# Mutations in a nanobody designed against a PadR family regulator

The target is a PadR family transcriptional regulator from Cytophagales, and the sequence used may cover only one domain of it.

Target sequence: MTTKGNYLGEFEELVLVSVAALMDEAYGVSIMNYIATEAGRDVNISAVHEVLKRLQRKGYLKSRMGGATQERGGRRKRYFNLTVSGRKNLEEAIRTKLQLYKQVPNFSLKLT

Starting nanobody: QVQLQESGGGLVQAGGSLRLSCTTSGLTSNILEISWFRQAPGEEREFVGAISVHWGDTDYADSVKGRFTISRDNAKNTFYLQMNSLKTEDTAVYYCAARVAVIGDPSGEKLYWGQGTQVTVSS

The two are predicted to dock like this:
Amino acid sequence: MTTKGNYLGEFEELVLVSVAALMDEAYGVSIMNYIATEAGRDVNISAVHEVLKRLQRKGYLKSRMGGATQERGGRRKRYFNLTVSGRKNLEEAIRTKLQLYKQVPNFSLKLT
Amino acid sequence: QVQLQESGGGLVQAGGSLRLSCTTSGLTSNILEISWFRQAPGEEREFVGAISVHWGDTDYADSVKGRFTISRDNAKNTFYLQMNSLKTEDTAVYYCAARVAVIGDPSGEKLYWGQGTQVTVSS
């Protein structure tokens, strides 16, 4: 049986890489918008937050409360960053996919 | 599209308590936050308090801290504003609002408002 933290669901991986890409600006709405823009997937905020909770429970994310701004009416945002474990698991998942993809015939026809 | 319906307003004596309800419906999966505002005649709407839908964090205006509490029922489609130790200054129309995540919006968010419910605190 696999141990905790040895695998990621597809959407979990997408959220995790999105958090990494957003650096210190990853919060629910920014993650949702990043996925819509960069991956072409419209996901609802409830789905994003559910995955964020799962990734945090798995030890792949940590969260902090950001400062309130006057533009937002004084409400604080919850920001997320990868933990060391989260980064390692993401890199392993990506590396595995890249190695398998390199074995696909005619791959060079679809780059750009 | 989110719809909000407030209920529970009424007349109450100073020092008393009242519980308002806000029932949400429609496309509720994108709601980030439920907040309460109030507006007395001739004044601008004033923030009262808010709860994060997914994380449960609450925030309150200084004028109501320690007296008002926001909570959510087990069905998670109704939010409450428990108002204790009411003062005549709390007299207002109370509104709930939903801050909703919107894909592609420059701000990323949109507010939806309920119809309001009158709270009158008599001395």
């Amino acid at each position: 049986m696999t141990t905790k933290g040895n695998y990621l669901g597809e959407f979990e991986e997408l959220v995790l890489v999105s958090v990494a890409a957003l650096m210190d600006e990853a919060y629910g709405v920014s993650i949702m918008n990043y996925i819509a823009t960069e991956a072409g997937r419209d996901v609802n905020i409830s789905a994003v937050h559910e995955v964020l909770k799962r990734l945090q429970r798995k030890g792949y994310l940590k969260s902090r409360m950001g400062g309130a701004t006057q533009e937002r009416g004084g409400r604080r945002k919850r920001y997320f960053n990868l933990t060391v474990s989260g980064r390692k698991n993401l890199e392993e998942a990506i590396r595995t996919k890249l190695q398998l993809y390199k074995q696909v015939p005619n791959f060079s026809l679809k780059l750009t | 599209q989110v719809q909000l319906q407030e209920s529970g307003g009424g007349l109450v004596q100073a020092g008393g308590s009242l519980r308002l309800s806000c029932t949400t419906s429609g496309l509720t999966s994108n709601i980030l936050e439920i907040s309460w505002f109030r507006q007395a005649p001739g004044e601008e709407r004033e923030f009262v308090g808010a709860i994060s839908v997914h994380w449960g964090d609450t925030d309150y205006a200084d004028s109501v801290k320690g007296r008002f509490t926001i909570s959510r029922d087990n069905a998670k489609n109704t939010f409450y504003l428990q108002m204790n130790s009411l003062k005549t200054e709390d007299t207002a129309v109370y509104y709930c609002a939903a801050r909703v995540a919107v894909i592609g919006d420059p701000s990323g968010e949109k507010l939806y408002w309920g119809q309001g419910t009158q709270v009158t605190v008599s001395s």

Residues are numbered sequentially along each chain, without an antibody numbering scheme. The site combines a helical surface, including target Met32, Ile45, His49 and Lys53, with neighbouring strands and loops that carry Asp42 and an arginine-rich stretch from Arg75 to Arg78. All structures and binding effects here are computed rather than measured, and may be mistaken.

Each round tests a mutation in the parent, the best design up to that point. Mutated positions always belong to the nanobody.

## 1. G104H

G104H, in CDR3, gives a predicted gain in binding. Gly104 only grazes target Asn33, whereas histidine packs against Ala36, hydrogen-bonds to Asp42 and uses its backbone to bond with Asn33. A ring that can donate a hydrogen bond suits an acidic neighbour, and these contacts appear to outweigh the loss of CDR1 hydrogen bonds to the backbones of target Ile45 and Ser46. The mutant becomes the parent.

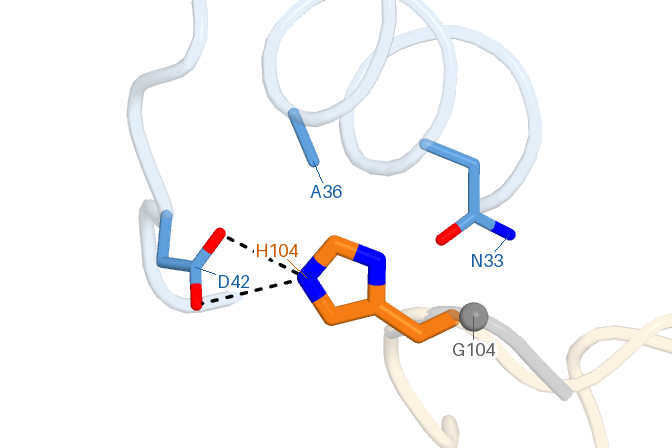
G104H with target Asn33, Ala36 and Asp42; close-ups show the old side chain in gray, the new one in orange and target residues in blue. Here and below, any dashes link polar atoms that lie close in one sampled model; some don't hold up in repeat predictions, and the text doesn't count them.

## 2. P106R

P106R, also in CDR3, leaves predicted binding about the same. Neither proline nor arginine keeps steady contact with the target, so the added charge finds no partner there. The parent retains Pro106.

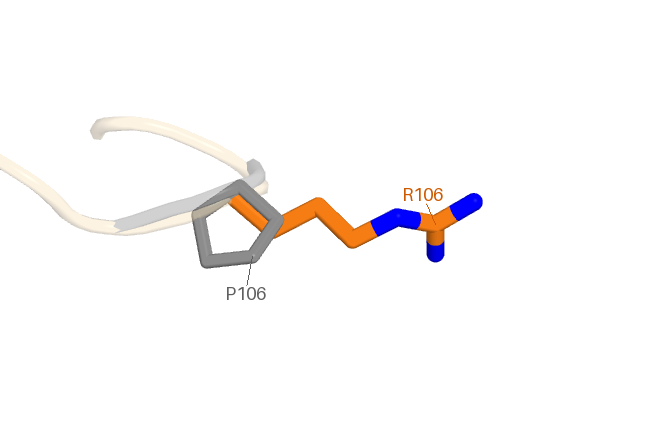
P106R, with no target residue close enough to draw.

## 3. V102A

With V102A in CDR3, the design is less likely to bind, by the model. Val102 only brushes target Met32 and Asn33, but with alanine that contact goes, as does the backbone hydrogen bond from nanobody His104 to Asn33. The branched valine may help hold the loop in shape, and it stays.

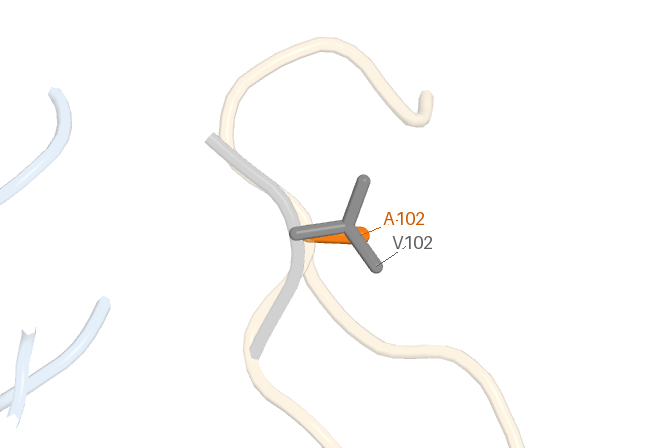
V102A, with no target residue in the view.

## 4. S35I

The CDR1 mutation S35I brings no clear predicted change. Neither side chain engages the target steadily, and new packing elsewhere, between nanobody Trp55 and target Leu52, yields no evident benefit. Ser35 remains.

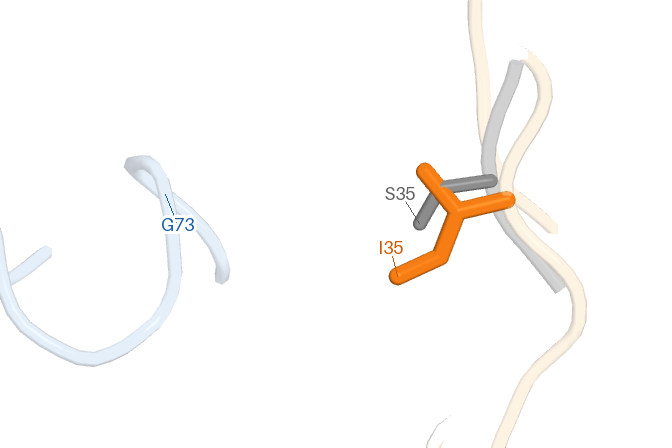
S35I beside target Gly73.

## 5. V102N

V102N produces a predicted loss. Asparagine makes no lasting target contact, and although nanobody Trp55 gains packing on target Leu52, His104 loses its hydrogen bonds to Asn33 and Asp42. Both the small and the polar replacement thus disturb His104, suggesting that valine matters by positioning it. Val102 is kept.

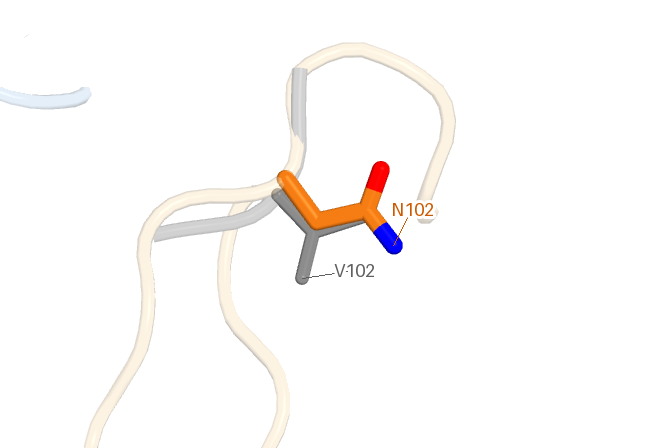
V102N, with no target residue near enough to show.

## 6. I103V

By the model, I103V in CDR3 makes binding less likely. Ile103 spans target Met32, Ala36 and Asp42, while valine, one carbon shorter, reaches only Met32. The reduced coverage probably explains the result, despite a restored hydrogen bond from nanobody Asn30 to the target Ile45 backbone and packing of Trp55 on target His49. The parent keeps isoleucine.

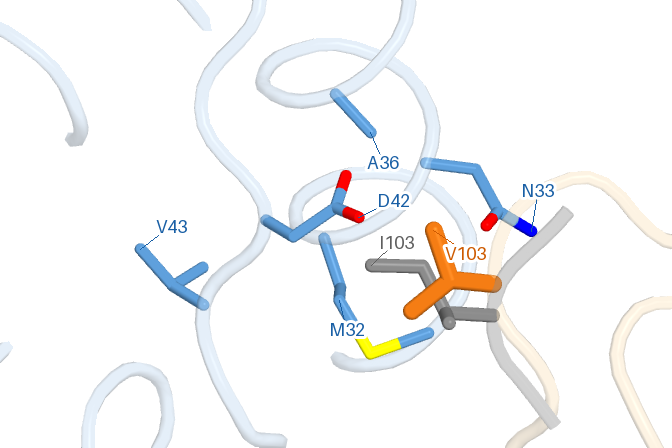
I103V with target Met32, Asn33, Ala36, Asp42 and Val43.

## 7. D105Q

Predicted binding is essentially unchanged by D105Q in CDR3. Aspartate and glutamine both just skim target Asn33, so the charge here seems to matter little. The mutation is not carried forward.

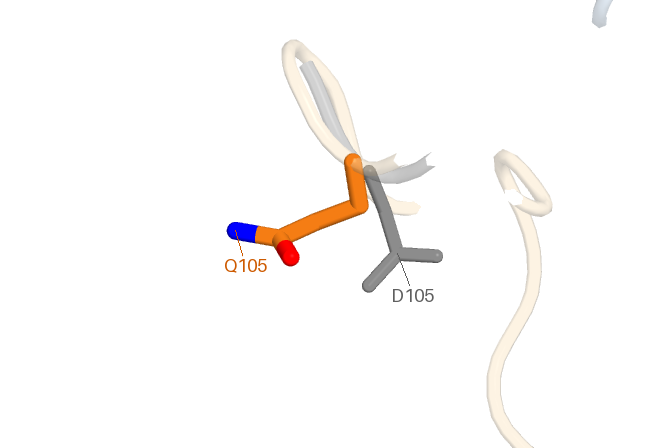
D105Q, with no target residue within drawing distance.

## 8. A50T

A50T, in CDR2, is about neutral in the model. Threonine packs against target Arg75, where alanine has no steady contact in this parent, but the added contact does not translate into an advantage. Ala50 stays.

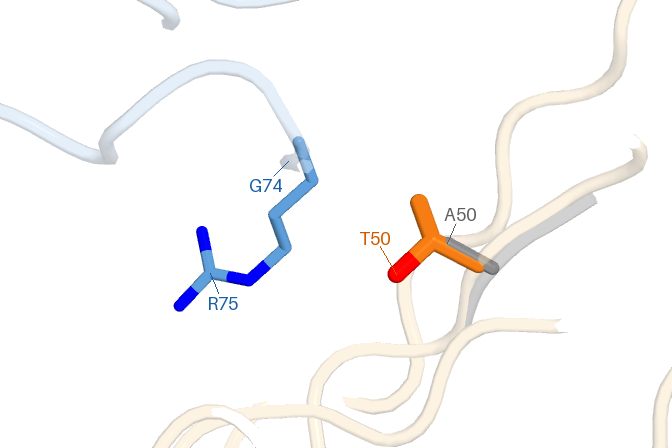
A50T near target Gly74 and Arg75.

## 9. D57K

A predicted loss follows D57K in CDR2. Asp57 forms a salt bridge with target Arg78; lysine reverses the charge and makes no steady contact. Nanobody Trp55 also loses its hydrogen bond to target His49. New CDR1 contacts with target Asn44 and Ser46 apparently cannot replace what is lost, and aspartate is retained.

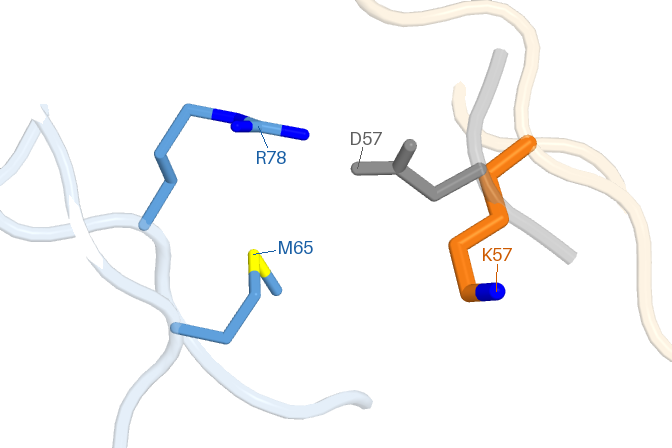
D57K with target Met65 and Arg78.

## 10. S29A

The design is about as likely to bind with S29A in CDR1, by the model. Ser29 bonds to target Ser46 through its backbone, which alanine can do too. Alanine adds a bond to the Ser46 backbone and packs on target Asn44, while nanobody Asn30 and Trp55 gain contacts with target Ile45 and His49. The serine hydroxyl appears dispensable, but with no net gain the parent is unchanged.

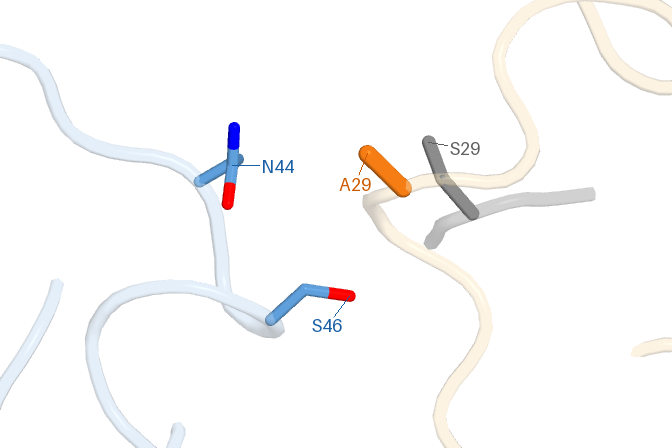
S29A with target Asn44 and Ser46.

## 11. D57R

D57R leaves the design less likely to bind, by the model. Arginine packs on target Met65 but gives up the salt bridge to Arg78 and places a positive charge close to Arg76. As with lysine, CDR1 gains contacts while the bond from nanobody Trp55 to target His49 disappears. This basic patch appears to favor an acid, and Asp57 stays.

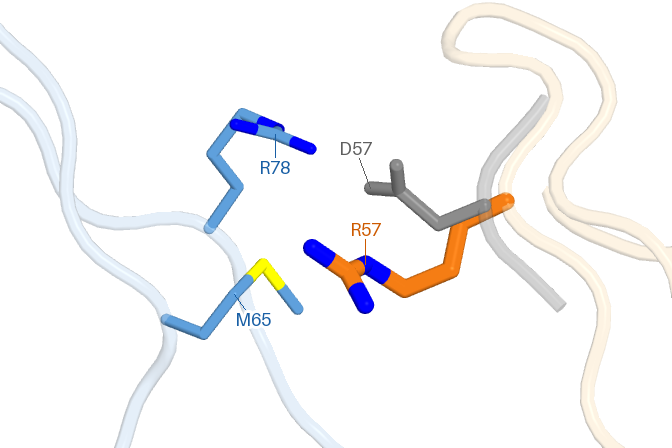
D57R beside target Met65 and Arg78.

## 12. D59V

D59V in CDR2 makes no appreciable predicted difference. Neither aspartate nor valine holds a target contact in this parent. Added packing of nanobody Trp55 on target Leu52, and of Glu109 on target Arg75, does not shift the outcome. Asp59 is kept.

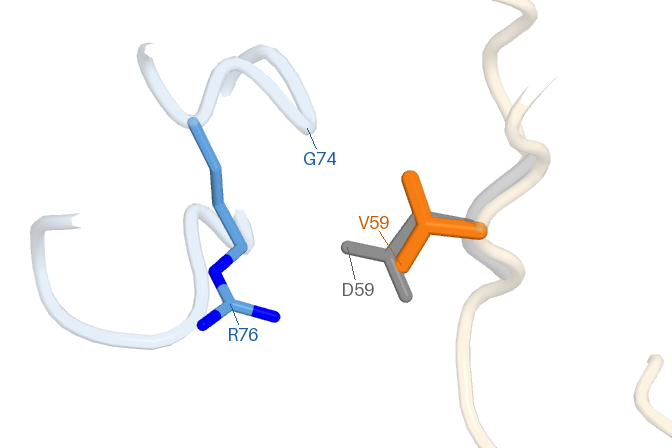
D59V near target Gly74 and Arg76.

## 13. L32I

For L32I in CDR1, the model gives a large predicted gain. Leucine packs on target Val29 and Ile45, and isoleucine on Ile45 alone, so the local contacts do not explain the result. The additions are in CDR2: nanobody His54 hydrogen-bonds to target Ser46, and Trp55 packs on target Leu52 and Gln56. Isoleucine branches nearer the backbone, which may let the neighbouring loop settle better against the helix. This design becomes the parent.

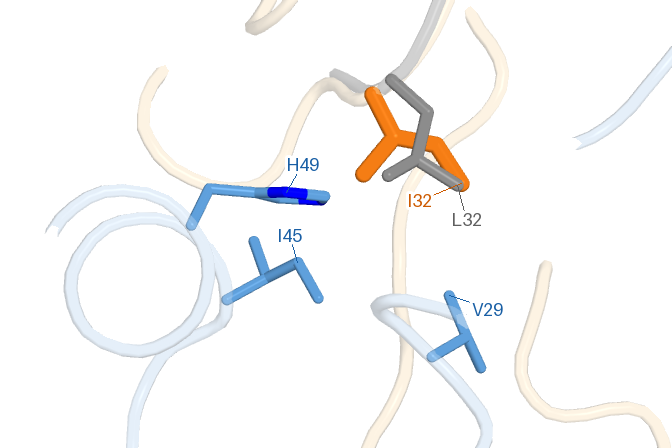
L32I with target Val29, Ile45 and His49.

## 14. D59E

D59E has little effect on predicted binding. In the current parent, Asp59 packs on target Arg76, forms a salt bridge with it and hydrogen-bonds to its backbone. The longer glutamate keeps the charge but only grazes Arg75 and Arg76. Losing such favorable-looking contacts costs little, which suggests they are not essential. The parent retains aspartate.

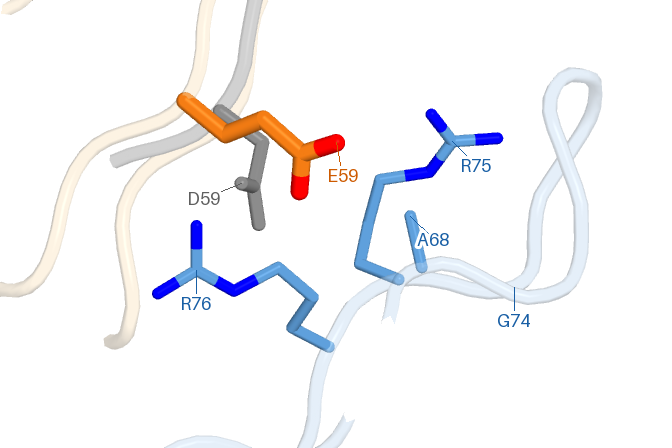
D59E with target Ala68, Gly74, Arg75 and Arg76.

## 15. H54S

Binding becomes less likely, by the model, with H54S in CDR2. His54 packs on target Ser46 and His49 and hydrogen-bonds to Ser46. Serine keeps the backbone bond to target Lys53 and both packs on and bonds to His49, but no longer reaches Ser46. Nanobody Trp55 loses its His49 hydrogen bond and Leu52 packing, and framework Phe47 leaves target Arg75, although CDR1 gains contacts. The histidine ring may help seat CDR2, and it stays.

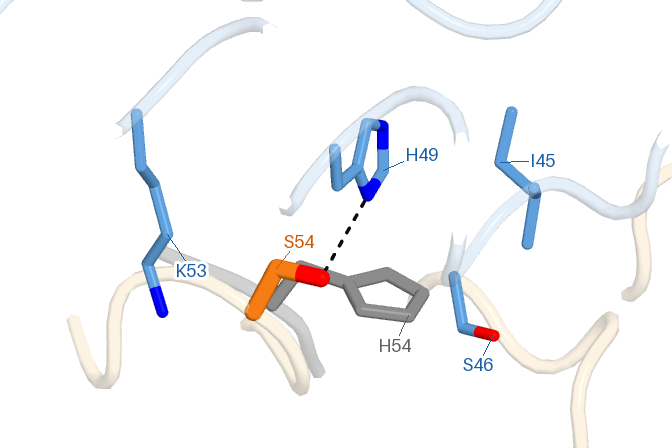
H54S with target Ile45, Ser46, His49 and Lys53.

## 16. D57Y

D57Y results in a predicted loss. Tyrosine keeps neither the salt bridge with target Arg78 nor the packing on Met65 that aspartate has in this parent. CDR3 contacts gained with target Arg72 and Val29 do not compensate. Since a neutral replacement also suffers, the missing salt bridge is a likelier common cause at this position than repulsion alone. Asp57 remains.

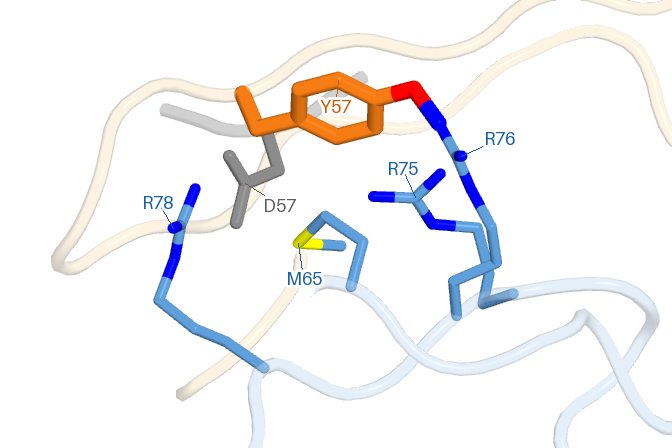
D57Y with target Met65, Arg75, Arg76 and Arg78.

## 17. I32Q

The model rates I32Q as less likely to bind than the parent. Glutamine packs on target Val29 and hydrogen-bonds to His49, but abandons Ile45. Nanobody His54 loses its bond to target Ser46, Trp55 its packing on Gln56, and Ala50 its packing on Arg75. A flexible polar chain probably supports this arrangement less well than a compact hydrophobic one. Ile32 is kept.

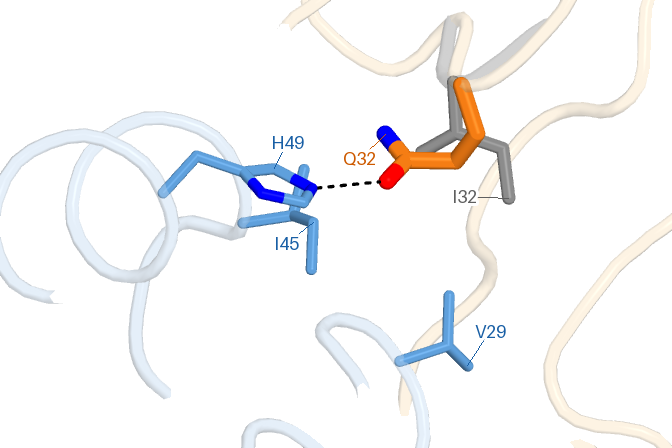
I32Q with target Val29, Ile45 and His49.

## 18. H54Q

H54Q comes out as a predicted loss. Glutamine preserves packing on target His49 and the backbone bond to Lys53 but, like serine, misses Ser46. Nanobody Ser29 also loses its bond to Ser46, and Phe47 and Trp55 lose packing on target Arg75 and Gln56, although Glu109 gains contacts with target Val29 and Arg72. Polarity alone seems unable to replace the ring, so His54 stays.

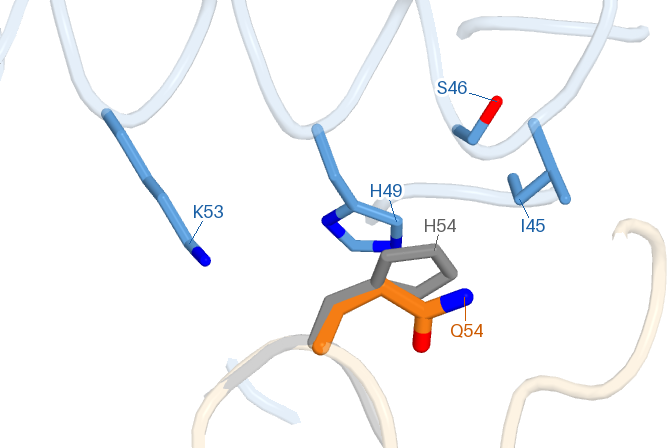
H54Q beside target Ile45, Ser46, His49 and Lys53.

## 19. H104D

With H104D, the model makes binding less likely. Aspartate keeps none of the histidine's contacts with target Asn33, Ala36 and Asp42, plausibly because it is shorter and shares the charge of Asp42. Neighbouring nanobody Ile103 also slips off Ala36, with only Glu109 gaining packing, on target Val29. His104 is retained.

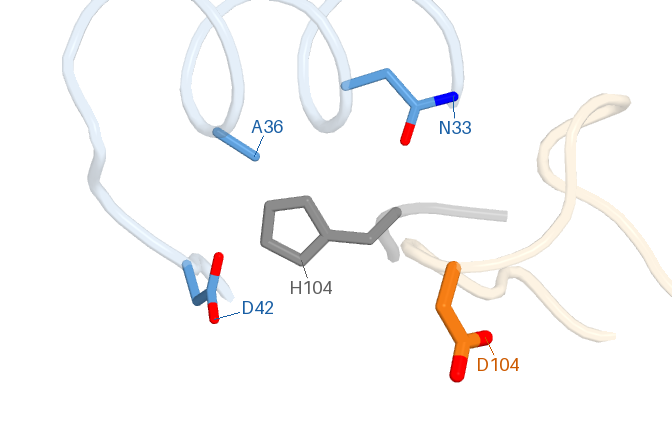
H104D with target Asn33, Ala36 and Asp42.

## The resulting design and what the target favors

The best design overall is the parent from round 13, carrying G104H and L32I. By the model it is far more likely to bind than the starting nanobody, and its interface is predicted with confidence.

Final nanobody: QVQLQESGGGLVQAGGSLRLSCTTSGLTSNIIEISWFRQAPGEEREFVGAISVHWGDTDYADSVKGRFTISRDNAKNTFYLQMNSLKTEDTAVYYCAARVAVIHDPSGEKLYWGQGTQVTVSS

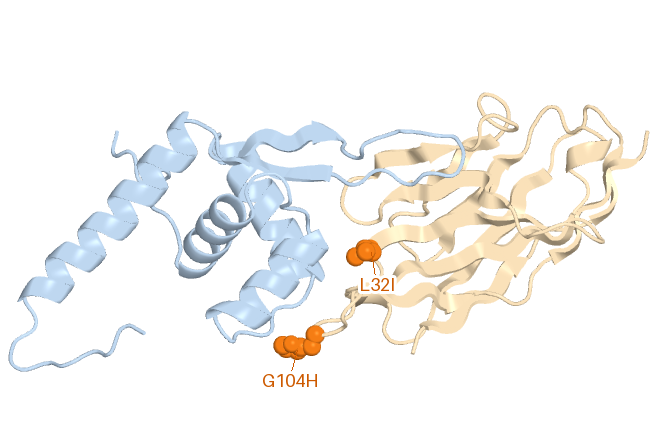
The final complex, with the target in pale blue, the nanobody in pale orange and side chains that differ from the start as orange spheres.

On the helical surface, the predictions favor hydrophobic side chains of particular shapes: isoleucine at nanobody position 32 against target Ile45, and isoleucine at 103, long enough to reach from target Met32 to Ala36. Valine at 102 appears to support CDR3 despite little direct contact. They also favor histidine at 54, where it meets target Ser46 and His49, and at 104, where it packs on target Ala36 and bonds to Asp42.

At the basic patch, the predictions favor aspartate at 57, paired with target Arg78. Nanobody Trp55 lies across target His49, Leu52, Lys53, Gln56, Arg78 and Phe80, while Glu33 and Phe47 engage target Arg75. These look important, but no mutation tests them.

The predictions argue against basic residues or tyrosine at 57, aspartate at 104, glutamine at 32, serine or glutamine at 54, alanine or asparagine at 102, and shortening 103. The substitutions tried at 29, 35, 50, 59, 105 and 106 make little difference, even when they add contacts. Here a mutation is best judged by how the whole interface responds, including the neighbouring loops.